Q: What chemical problem does this site pose?

A: The target, a cupredoxin domain-containing protein from Oceanisphaera, presents aromatic and aliphatic side chains among charged and polar ones. A binder has to cover the greasy parts without stranding polar groups away from water. All structures and outcomes here come from computational prediction, not measurement.

Q: The binder is a nanobody, and both chains are numbered sequentially, with no antibody scheme.

Target: MNRRWIKILALLMTLVPVMGQAAPVRARLDDNGLQRVKIVAGSYFFQPDHIIVKVGVPVVLEVDTEAGIIPHSLVIWSPRMGIDVNERLATTSIIRFTPRATGQVPFYCEEKLIFFRSHQDRGMTGVLQVVE

Starting binder: QVQLQESGGGLVQAGGSLRLSCAVSGITLTPLFMYWYRQAPGKQRELVAIIIGYENAKYADSAKGRFTISRDNTKNTVYLQMDNLKPEDTAVYYCNAFLLSSSYWGQGTQVTVSS

Predicted structure:
Amino acid sequence: MNRRWIKILALLMTLVPVMGQAAPVRARLDDNGLQRVKIVAGSYFFQPDHIIVKVGVPVVLEVDTEAGIIPHSLVIWSPRMGIDVNERLATTSIIRFTPRATGQVPFYCEEKLIFFRSHQDRGMTGVLQVVE
Amino acid sequence: QVQLQESGGGLVQAGGSLRLSCAVSGITLTPLFMYWYRQAPGKQRELVAIIIGYENAKYADSAKGRFTISRDNTKNTVYLQMDNLKPEDTAVYYCNAFLLSSSYWGQGTQVTVSS
Repeated sequence: MNRRWIKILALLMTLVPVMGQAAPVRARLDDNGLQRVKIVAGSYFFQPDHIIVKVGVPVVLEVDTEAGIIPHSLVIWSPRMGIDVNERLATTSIIRFTPRATGQVPFYCEEKLIFFRSHQDRGMTGVLQVVE
Repeated sequence: QVQLQESGGGLVQAGGSLRLSCAVSGITLTPLFMYWYRQAPGKQRELVAIIIGYENAKYADSAKGRFTISRDNTKNTVYLQMDNLKPEDTAVYYCNAFLLSSSYWGQGTQVTVSS
């Protein structure tokens, strides 16, 4: 019996990391009526970078900074929404606020905002979305 | 598709004013980090101004006191008001938006300041 040579053209899919946007994270309401979200702060990111909370309910952010990282900050500022967070981050930081209006407010690390270079697509930023 | 389109450039005498506009389309989230950059011939692109959210503005030293970045919440448009223009402000001006982890650029608008 003659062997049939099957030529399999394997499509070589190079694994290029697709830096897709993570799904939004909705804060979890705890037994004390607080909205909780855990955030990891790395050198050039917050994770999650899109957070959804309800208006009028106190928010607690637990921000854990990766070991060995240069000091970072978290800024969330909206006078209209009653949010005024400007915190230097420790290894673990607990940040509390209660949003007074719906909408979007940026959050960011002050130290990583002004040093954007041309063609850099990374920043230490995120969006807090306040909904009903 | 997210698209940015600059307008309002042109030729102006030194000491004059121009207002640049950047219209943003194709978005599902408001871009809350908006930038103006400029690039003169033979030079590297440099930051001019940043607006964070709706009102928090920051400026490069070369722009402070002369340029104002602002936005119109109802039109998804960002502006750069440029006053007291100088010949060294001659450049192509680029609008840039940072939406979550992605960066988007306009094609630029030419500003020429004659002495």

What does the opening round, Y to M at position 35 in CDR1, do?

A: It outperforms the start in silico and becomes the current lead. Both side chains touch F116 on a target helix, but with methionine the binder's F33 and Y37 reach it too, while F98 leaves target R122 and G123. A slimmer, flexible side chain may let its neighbors settle around that ring.

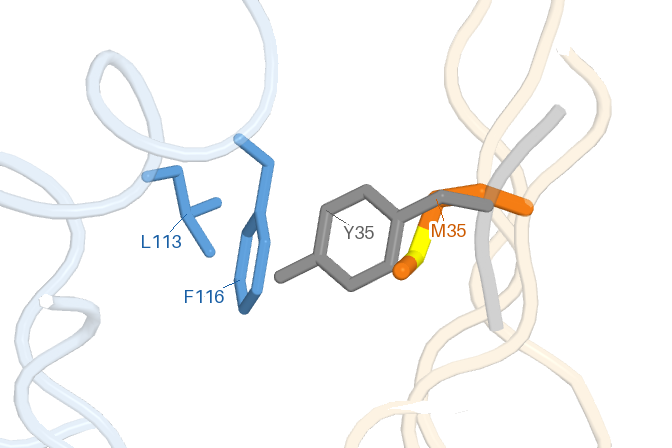
Y to M at position 35 near target L113 and F116, with the old side chain gray, the new one orange and target residues blue. Dashes in these pictures mark polar contacts in a single prediction; the text counts only contacts that most of the models share.

Q: Next, T to L at position 30 in CDR1, with I to G at position 52 in CDR2?

A: The pair is computed to be strongly unfavorable, and no reliable pose emerges. T30 only grazes target Q104, whereas I52 covers target P106, Y108 and L113. Stripping away that hydrophobic cover is the likelier cause, though neither mutation is isolated.

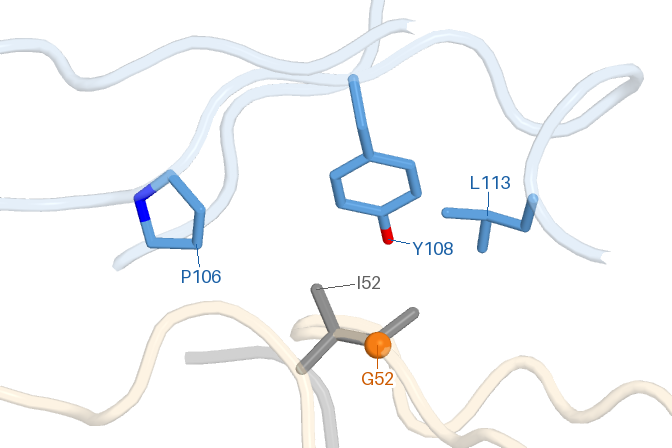
I to G at position 52, with target P106, Y108 and L113.

Q: What about I to V at positions 50 and 52, both in CDR2?

A: This underperforms in silico, with an uncertain placement. In the current lead, I50 rests against target F116, and I52 against P106, Y108 and L113. Valine is still hydrophobic but a carbon smaller, so one or both positions may need the extra reach.

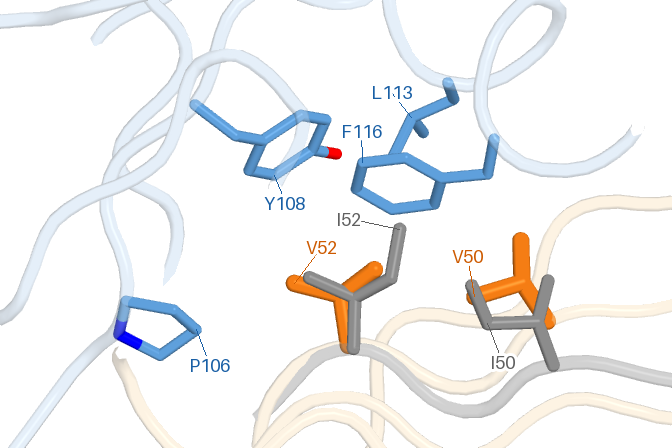
I to V at positions 50 and 52, with target P106, Y108, L113 and F116.

Q: And G to S at position 53 in CDR2, plus F to W at position 98 in CDR3?

A: The combination is computed to be unfavorable and yields no trustworthy pose. G53 skims target P106, and F98 meets target F116 and D121. Both replacements add bulk, so either could crowd the interface.

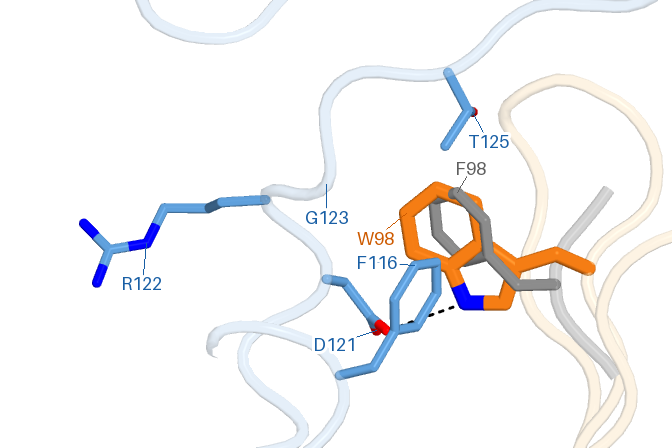
F to W at position 98, with target F116, D121 and T125.

Q: How does G to N at position 53 fare alone?

A: It underperforms in silico. The asparagine only brushes target W77, V105 and P106, and the binder shifts, taking its R45 off target H119 and its F98 off D121. Glycine's small size or backbone freedom may suit this spot.

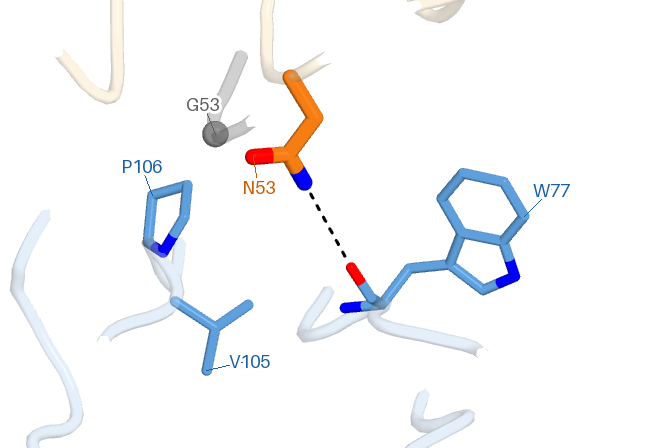
G to N at position 53, with target W77, V105 and P106.

Q: What happens with E to V at position 55 in CDR2?

A: It is computed to be highly unfavorable, leaving the pose unresolved. E55 lies against target W77 and P79, which might seem to invite a hydrophobic residue. But short, branched valine lacks glutamate's reach and polar tip, and it may also strain the loop.

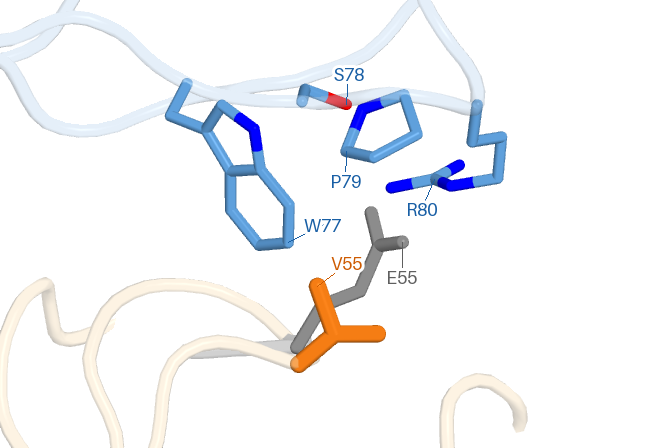
E to V at position 55, laid onto the earlier design's pose, with target W77, S78, P79 and R80.

Q: And F to R at position 98 with L to A at position 100, both in CDR3?

A: Together they outperform in silico by a wide margin, and the current lead takes both. Arginine keeps phenylalanine's contact with target F116, forms a salt bridge with D121, and hydrogen bonds to T125 and the G123 backbone. Its long stem and charged tip seem to suit a ring beside an acid. Position 100 trades target Q21 for D49 and a backbone hydrogen bond to T125. In CDR1, L29 gains target V127 and T30 bonds to Q104. This round alone cannot divide the credit.

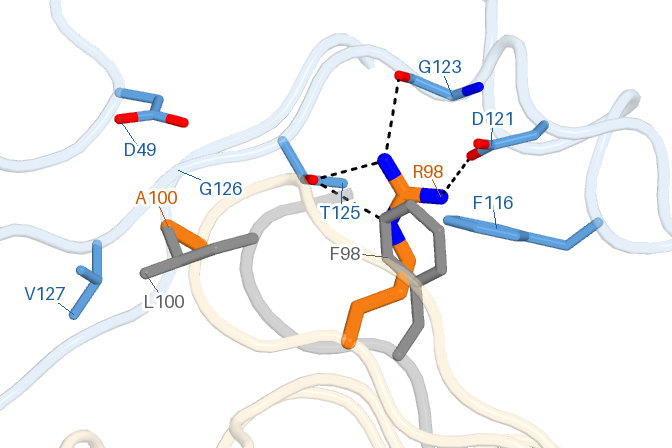
F to R at position 98 and L to A at position 100, with target D49, F116, D121, G123 and T125.

Q: What does the reversal, R to F at position 98, show?

A: It underperforms badly in silico. Phenylalanine still touches target F116 and D121 but can form neither the salt bridge nor the side-chain hydrogen bonds. The binder's L29 and T30 also lose their hold on target H50, V127 and Q104. Since A100 stays, this isolates arginine as important.

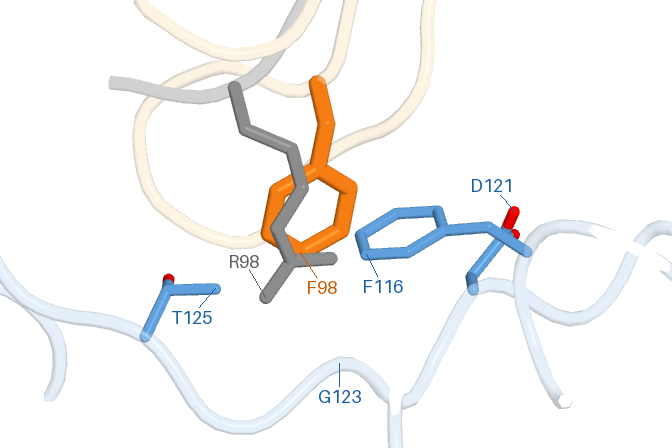
R to F at position 98, with target F116, D121, G123 and T125.

Q: Suppose G to N at position 53 accompanies R to F at position 98?

A: That is computed to be very unfavorable, with no dependable pose. It removes arginine's polar links around target D121 and adds bulk beside P106, both plausible liabilities.

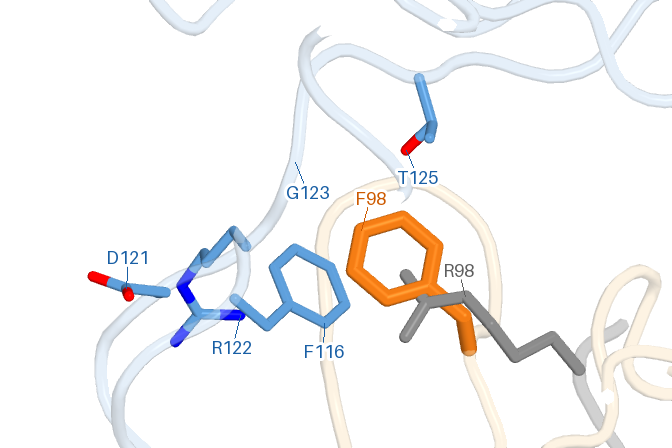
R to F at position 98, with target F116, D121, R122 and T125.

Q: And G to N at position 53 with R98 in place?

A: It underperforms sharply in silico. N53 now sits against target P106 and the binder's K58 pairs with E110, but the L29 and T30 contacts go. Filling the space beside that proline apparently disturbs the fit elsewhere.

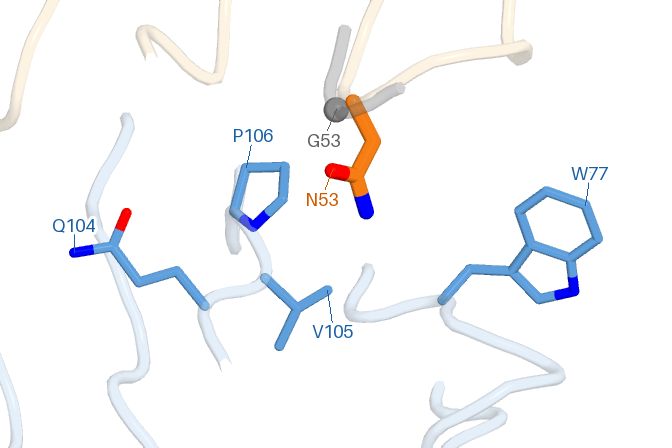
G to N at position 53, with target W77, Q104, V105 and P106.

Q: How about S to L at position 101 and S to K at position 102 in CDR3?

A: The pair is computed to be unfavorable. S101 hydrogen bonds to target D49 and S102 to Q21, while neither replacement finds a stable partner. Small hydroxyl side chains seem better suited to this polar edge.

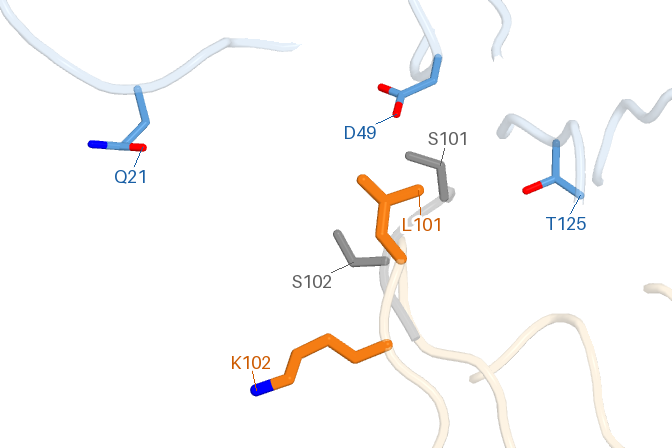
S to L at position 101 and S to K at position 102, with target Q21, D49 and T125.

Q: What of Y to F at position 59 in CDR2, with R to F at position 98?

A: In silico, this underperforms by a long way. Neither residue at 59 engages the target steadily, and F98 again lacks the salt bridge to target D121. Losing arginine could account for the result, leaving the effect at 59 unknown.

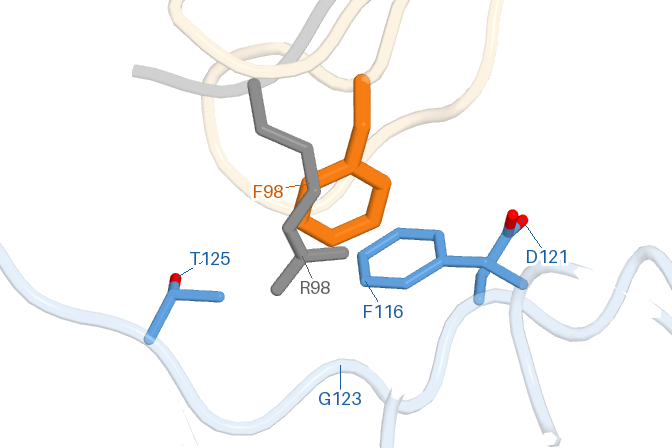
R to F at position 98, with target F116, D121, G123 and T125.

Q: And M to I at position 35, with S to K at position 103 in CDR3?

A: The result is computed to be strongly unfavorable. S103 only grazes target D121 and lysine makes a salt bridge there, but isoleucine loses methionine's contact with F116. Branched isoleucine may fit poorly, or lysine may compete with R98. Either way, a new salt bridge guarantees nothing.

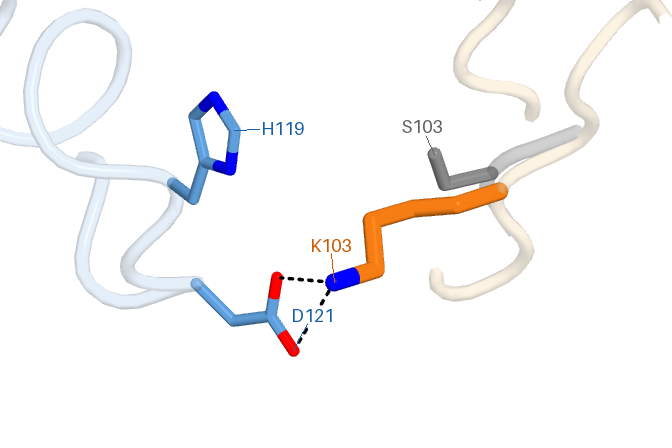
S to K at position 103, with the old binder laid onto the new pose, near target H119 and D121.

Q: What comes of T to R at position 30 and S to L at position 102?

A: This variant underperforms in silico. R30 keeps a hydrogen bond to target Q104, through backbone, while L102 merely leans on Q21 where serine hydrogen bonds. Giving up that polar pairing may be the cost, though the mutations are not separated.

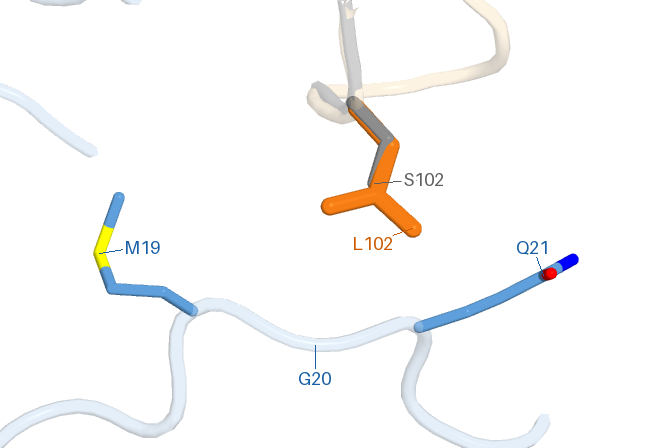
S to L at position 102, with target M19, G20 and Q21.

Q: And L to F at position 32 in CDR1, with G to N at position 53?

A: It is computed to be markedly unfavorable. L32 nestles among target Q104, V105, P106 and V127, whereas F32 makes no lasting contact. The binder shifts, and N53 meets target W77. The ring may be too bulky, but N53 is costly even alone, so blame is uncertain.

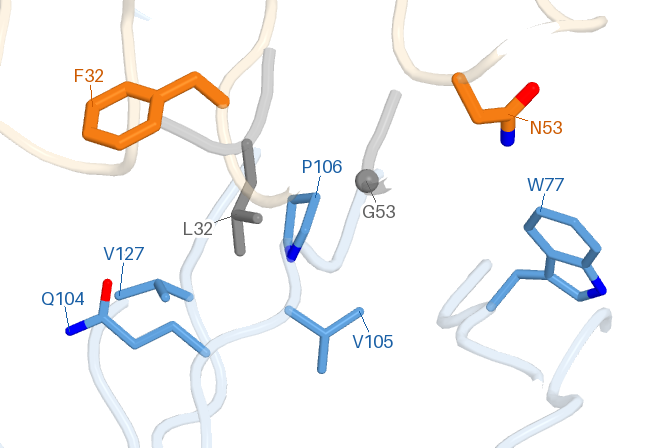
L to F at position 32 and G to N at position 53, with target W77, Q104, V105, P106 and V127.

Q: What about L to G at position 29 and F to W at position 33, both in CDR1?

A: The pair outperforms in silico and becomes the current lead. Tryptophan keeps phenylalanine's contacts with target P106, Y108 and T125 and extends to L113 and F116, spanning strands and helix. The binder's E55 also gains a hydrogen bond to target S78. G29 gives up target H50 and V127, and T30 loses its bond to Q104, so those contacts appear dispensable here. The broader ring is a plausible source of the gain, but it is not isolated.

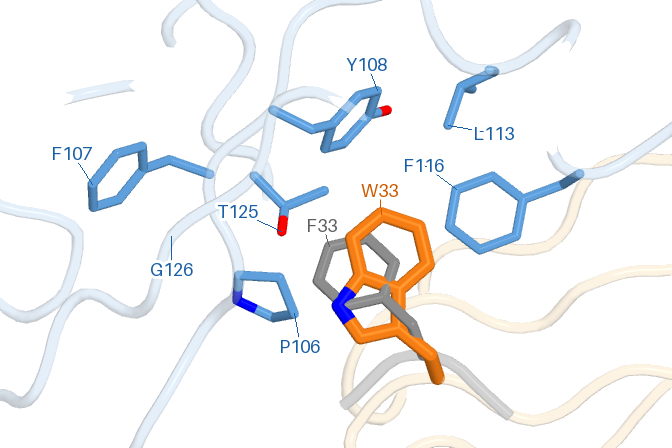
F to W at position 33, with target P106, Y108, L113, F116 and T125.

Q: Which design is best overall?

A: That one, carrying G29, W33, M35, R98 and A100. It far outperforms the start in silico and has a confidently predicted interface, though real binding is unknown.

Final binder: QVQLQESGGGLVQAGGSLRLSCAVSGITGTPLWMMWYRQAPGKQRELVAIIIGYENAKYADSAKGRFTISRDNTKNTVYLQMDNLKPEDTAVYYCNARLASSSYWGQGTQVTVSS

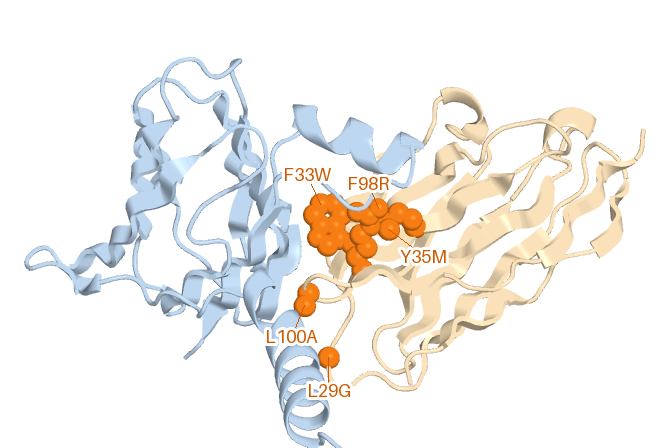
The whole final complex, with the target pale blue, the binder pale orange and side chains that differ from the start as orange spheres.

Q: So what does this target want from a binder?

A: The predictions favor hydrophobic cover over target P106, Y108, L113, F116 and V127, supplied by leucine at binder position 32, a broad aromatic at 33 and isoleucines at 50 and 52. Methionine is preferred to tyrosine at 35, and the binder's Y37 hydrogen bonds to the F116 backbone.

Around that core, they favor matched polar partners: above all arginine at 98, lying against target F116 and pairing with D121, and also glutamate at 55 for target S78 and the R80 backbone. The binder's N56 bonds to target Y108 and K58 pairs with E110, though neither is varied.

They argue against phenylalanine at 98, valine at 55 and asparagine in place of G53. More tentatively, since these mutations come in pairs, they disfavor shrinking the isoleucines, enlarging L32 or replacing the CDR3 serines with long side chains.